The target is UPF0235 protein C8N29_101217 from Pseudomonadota.

Target sequence: MATEAIQQHGSDLVLNLHVQPNAARSEFVGLHGQALKVRLHAPPVDGKANDELCRFLAHIFAVNKKSVQLLSGETTRTKRVRVQNVVCLPPSIIKILQGVVS

Starting nanobody, numbered sequentially along the chain: QLQLVESGGGLVQPGGSLRLSCEASGFVDRIAAMGWYRQAPGKQRELVAFINTVGDTDYADSVKGRFTISRDNAKNTVYLQMNSLRPEDTAIYYCAAFAFGRGRIYGYWGKGTPVTVSS

All structures and binding effects described here are predicted by computation, and none has been measured.

Trial 1 changes the binder from V to W at position 54 and F to T at position 100, and the calculation strongly disfavors the pair. Originally, V54 rests against target C88, and F100 against target I6, Q8 and L13. The variant has no reliable pose, so added bulk at 54 and lost packing at 100 both remain possible causes. The starting sequence stays the working design.

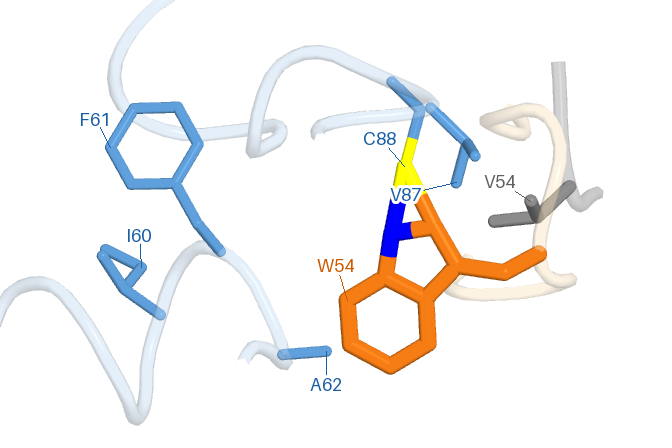
V to W at position 54, with the old side chain gray, the new one orange and target residues, including V87 and C88, blue. Here and below, any dashes link polar atoms that lie close in one sampled model; only those that persist from model to model count as bonds in the text.

In trial 2, D to E at position 56 leaves the modelled interface about as good as before. Either acid lies against target P91, although binder T53 loses its hydrogen bond to the backbone of target V87. The extra length appears to offer nothing, and D56 is retained.

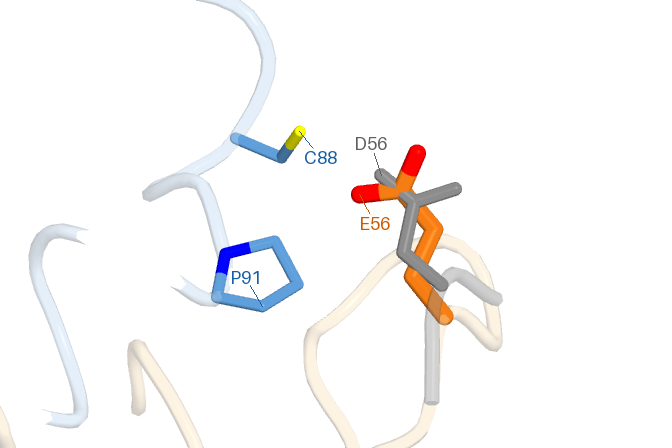
D to E at position 56, beside target C88 and P91.

Trial 3, R to F at position 30, has an essentially neutral predicted effect. The arginine hydrogen-bonds to target Q8, whereas the phenylalanine only grazes it, suggesting that this bond contributes little. The mutation is not adopted.

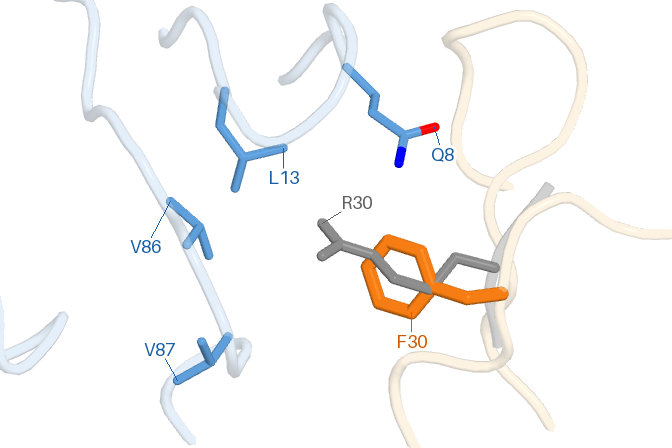
R to F at position 30, near target Q8, L13 and V86.

Trial 4 combines D to E at position 58 with I to L at position 105, and the modelled interface improves. E58 preserves the salt bridge to target K95 and also packs against that lysine. L105 keeps contact with target L97 and reaches target I6, while binder F98 loses touch with L97. Either gain in packing could explain the result, and both mutations enter the working design.

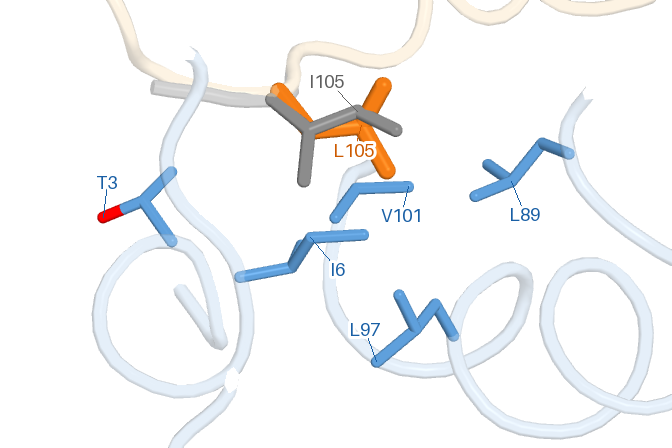
I to L at position 105, with target T3, I6 and L97.

Trial 5, G to Y at position 103, is expected to reduce affinity sharply. The glycine forms a main-chain hydrogen bond with target Q8; the tyrosine loses it and merely brushes target I6, Q7 and Q8. Glycine may best accommodate the loop shape needed here. New contacts from binder L47 and N52 apparently do not compensate, and G103 stays.

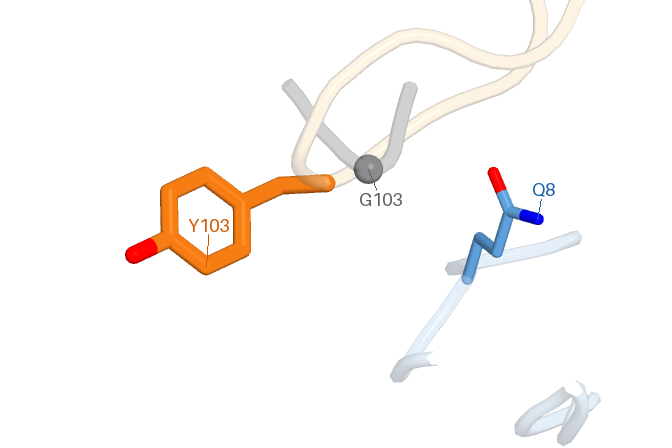
G to Y at position 103, next to target Q8.

Trial 6 pairs F to D at position 100 with G to F at position 103, and the predicted effect is strongly negative. No dependable binding geometry emerges. A charge replacing the ring against target I6 and L13 is plausibly costly, as is bulk at the glycine that bonds to target Q8. Both mutations are dropped.

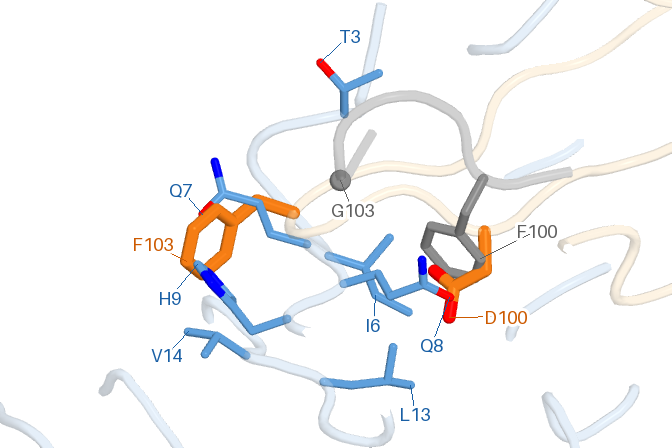
G to F at position 103 and F to D at position 100, overlaid on the earlier pose near target I6, Q8 and L13.

In trial 7, F to S at position 100 and L to Q at position 105 are heavily disfavored by the calculation. Both original side chains touch target I6, and they extend to target L13 and L97, respectively. Polar replacements probably cover this nonpolar surface poorly, although the variant cannot be placed with confidence. Neither is kept.

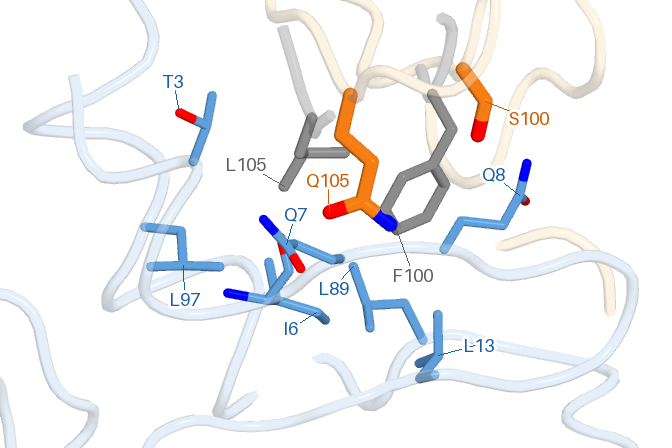
L to Q at position 105 and F to S at position 100, superimposed on the earlier pose near target I6, L13 and L97.

Trial 8 introduces V to D at position 54 and L to I at position 105, and the modelled interface deteriorates greatly. D54 still meets target C88, but binder R30 and T53 lose hydrogen bonds to the target backbone at V86 and V87. I105 retains target L97 and gives up I6. The new charge, the reduced packing or both may be responsible, and the working design is unchanged.

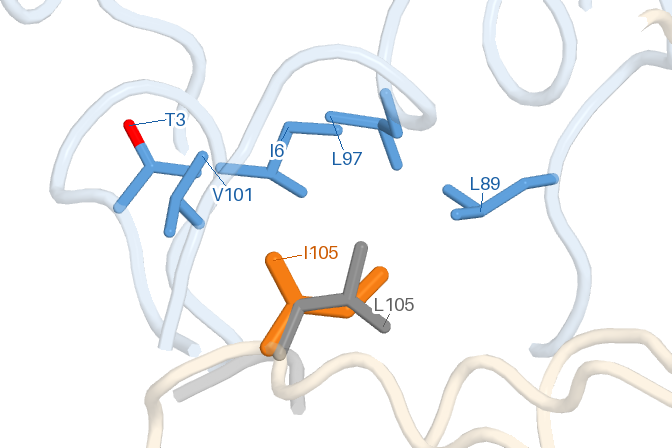
L to I at position 105, with target I6, L89 and L97.

Trial 9 makes R to F at position 30 and F to L at position 100, with a large negative predicted effect. R30 had hydrogen-bonded to target Q8 and V86, and F100 had covered target I6, Q8 and L13; the new contacts are too uncertain to read. Since the mutation at 30 was neutral on an earlier background, suspicion falls on losing the ring at 100. The pair is discarded.

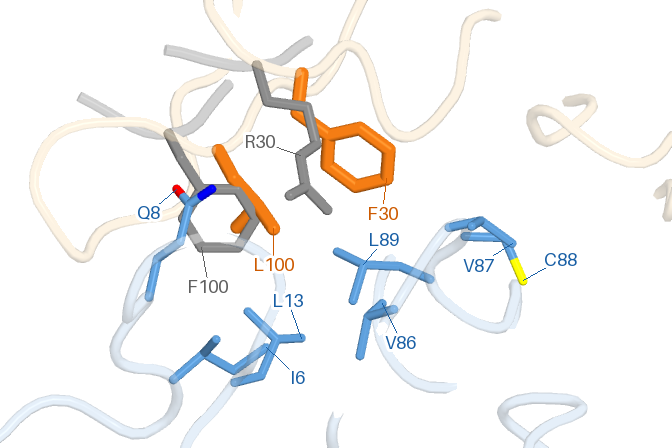
F to L at position 100 and R to F at position 30, near target Q8, L13 and V86.

Trial 10, F to L at position 98, is expected to enhance affinity. Leucine keeps the contacts with I94 and Q98 on the target helix and trades target V101 for L97. Binder L105 also gains packing and a main-chain hydrogen bond with target T3, although binder R30 loses its bond to target V86. The smaller side chain seems to let CDR3, the binder's third binding loop, settle more closely. L98 is carried forward.

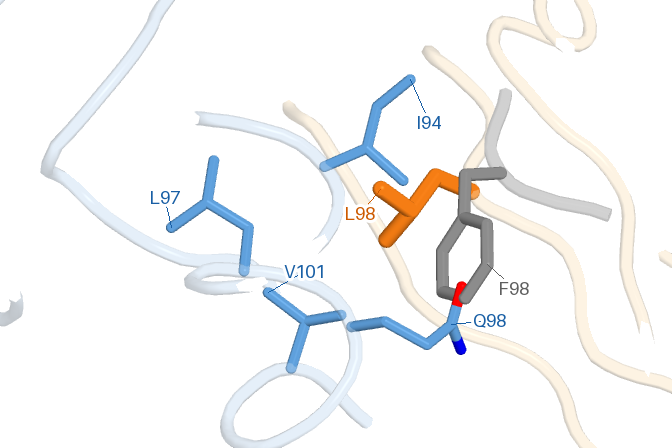
F to L at position 98, facing target I94, L97, Q98 and V101.

In trial 11, L to H at position 98 and G to I at position 107 make the modelled interface deteriorate markedly. H98 touches target I94 and L97 but no longer Q98, while I107 packs against target V101, which the glycine hardly reached. A polar ring may suit this largely nonpolar helix face badly, but the effects are not separated. Neither mutation is retained.

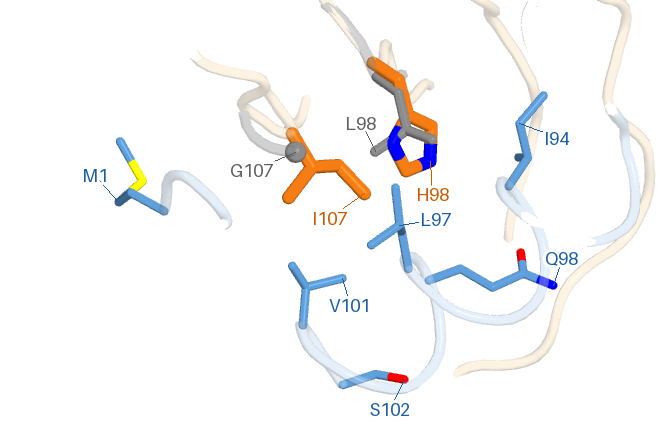
L to H at position 98 and G to I at position 107, near target I94, L97 and V101.

Trial 12 brings F to V at position 50 and G to L at position 101, a combination favored by the calculation. F50 spanned target P91, I94 and K95, whereas V50 touches only I94. Position 101 makes no lasting target contact before or after. Elsewhere, binder N52 gains packing with target C88, and the backbone of binder Y108 hydrogen-bonds to target Q98, so the benefit may be indirect. Both mutations join the working design.

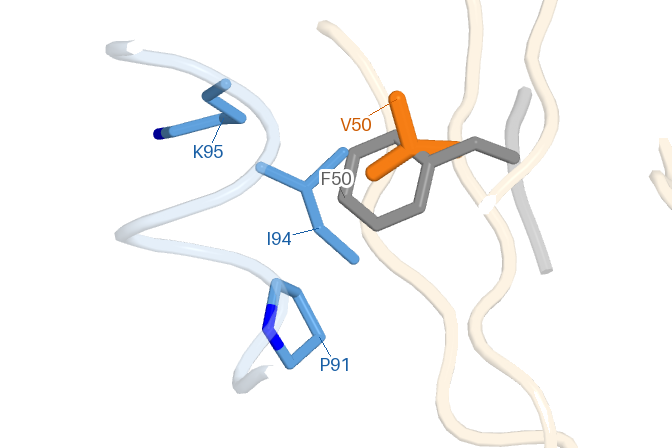
F to V at position 50, opposite target P91, I94 and K95.

For trial 13, L to Y at position 105, the predicted effect is sharply negative. Tyrosine keeps target I6, reaches target L89 and hydrogen-bonds to target Q8, but forfeits the packing and main-chain bond with target T3. Binder A32, L98 and F100 lose contact with target L89, Q98 and L13, respectively. The larger ring appears to gain its contacts at its neighbors' expense, and L105 remains.

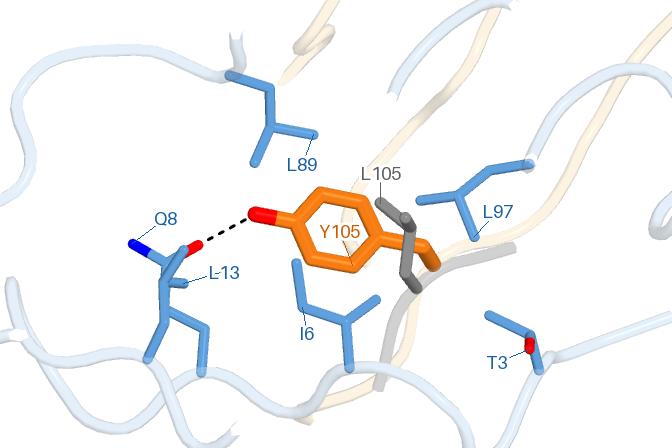
L to Y at position 105, among target T3, I6, Q8 and L89.

Trial 14, L to S at position 98 with F to L at position 100, is expected to reduce affinity greatly. The model finds no convincing placement. Serine is probably too small and polar to replace leucine against target I94 and L97, and leucine may not match the ring against target Q8 and L13. The working design stands.

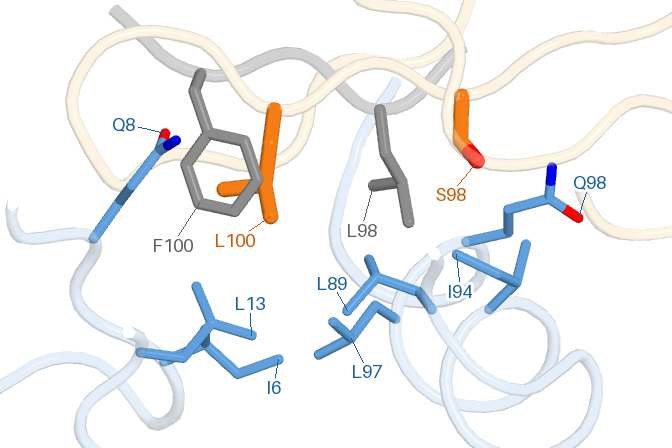
L to S at position 98 and F to L at position 100, with target Q8, L13, I94 and L97.

In trial 15, N to Y at position 52 and F to L at position 100 are strongly disfavored by the calculation. The compact N52 touches target C88 and hydrogen-bonds to the backbone of target L89, which tyrosine might struggle to reproduce. With no trustworthy pose and F100 also changed, the cost at 52 is unknown. Both are set aside.

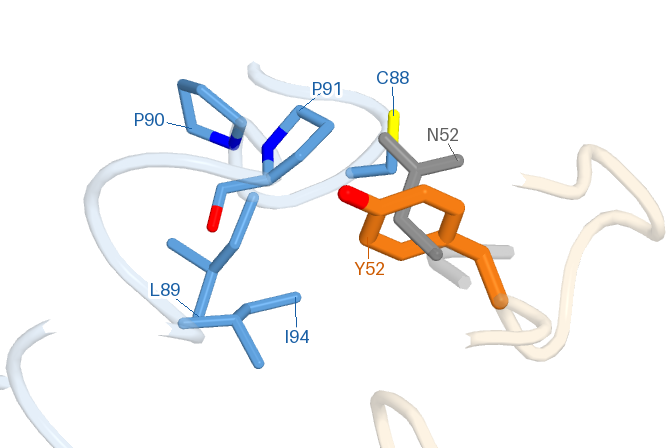
N to Y at position 52, beside target C88, L89 and P91.

Trial 16 introduces F to R at position 100 and G to R at position 103, and the modelled interface deteriorates severely. Both arginines touch and hydrogen-bond to target Q8, with R103 preserving the main-chain bond and adding contact with target H9. However, the binder shifts, and its L105 stops packing against target T3. The new polar contacts may not repay that displacement or the cost of partly burying charge. Neither mutation is adopted.

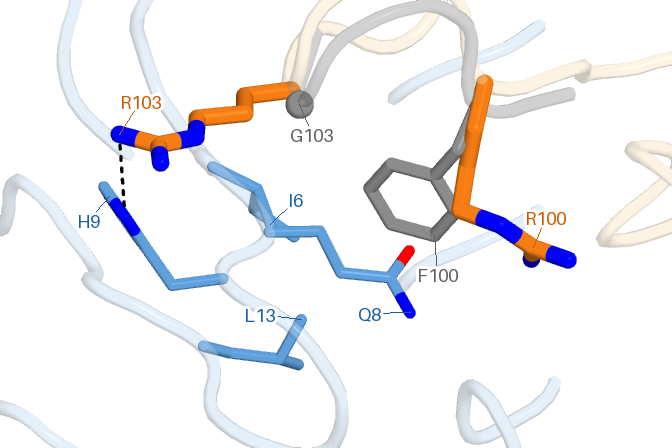
G to R at position 103 and F to R at position 100, near target Q8, H9 and L13.

Trial 17, L to F at position 98, has a strongly negative predicted effect. The restored ring exchanges target L97 for V101. Binder A96 and A97 lose their contacts with target Q98, and binder L105 loses its main-chain bond to target T3. Gains elsewhere, including a hydrogen bond from binder Y37 to target Q98, seem insufficient. This supports the inference that leucine lets the loop seat better, and L98 is kept.

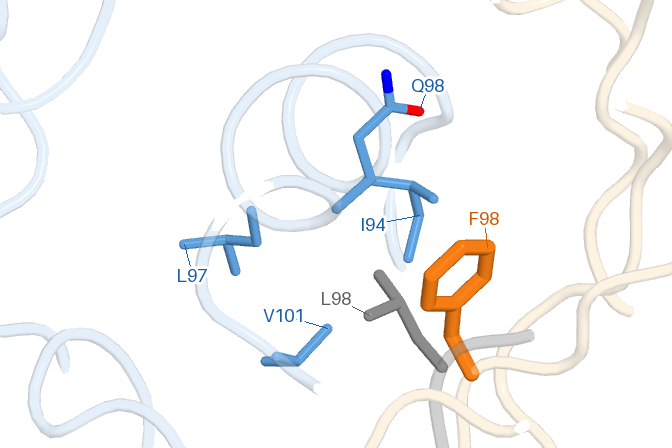
L to F at position 98, against target I94, L97, Q98 and V101.

The best design is that of trial 12, which the calculation favors greatly over the start and models with a confident interface. It carries F to V at position 50, D to E at position 58, F to L at position 98, G to L at position 101 and I to L at position 105.

Final sequence: QLQLVESGGGLVQPGGSLRLSCEASGFVDRIAAMGWYRQAPGKQRELVAVINTVGDTEYADSVKGRFTISRDNAKNTVYLQMNSLRPEDTAIYYCAALAFLRGRLYGYWGKGTPVTVSS

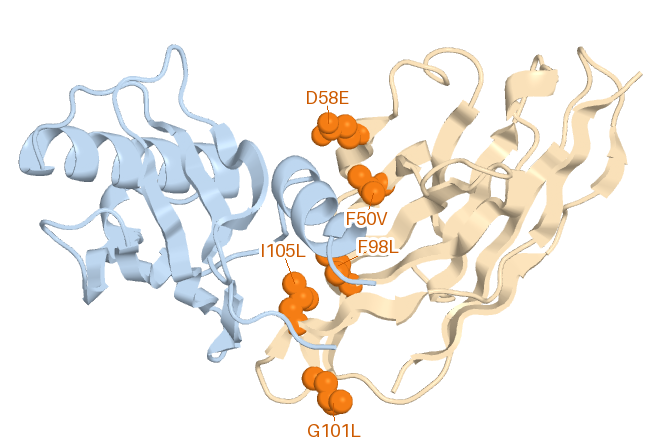
The final complex, with the target pale blue, the binder pale orange and side chains that differ from the start as orange spheres.

Against this target, the predictions favor closely fitting nonpolar side chains supported by backbone hydrogen bonds. The clearest preferences are leucine at binder position 98, against target I94, L97 and Q98; leucine at 105, against target T3 and I6; and glycine at 103, bonded to target Q8. Phenylalanine at 100, against target Q8 and L13, also appears important: every variant lacking it fares far worse, although it is never changed alone. The favored interface also has asparagine at 52 along the backbone of target L89, glutamate at 58 paired with target K95, and valine at 50 against target I94, though the separate contributions of these and of binder L101 are unresolved. The predictions argue against aromatic bulk at 98, 103 and 105 and, from paired mutations only, against polar or charged replacements at 98, 100 and 105.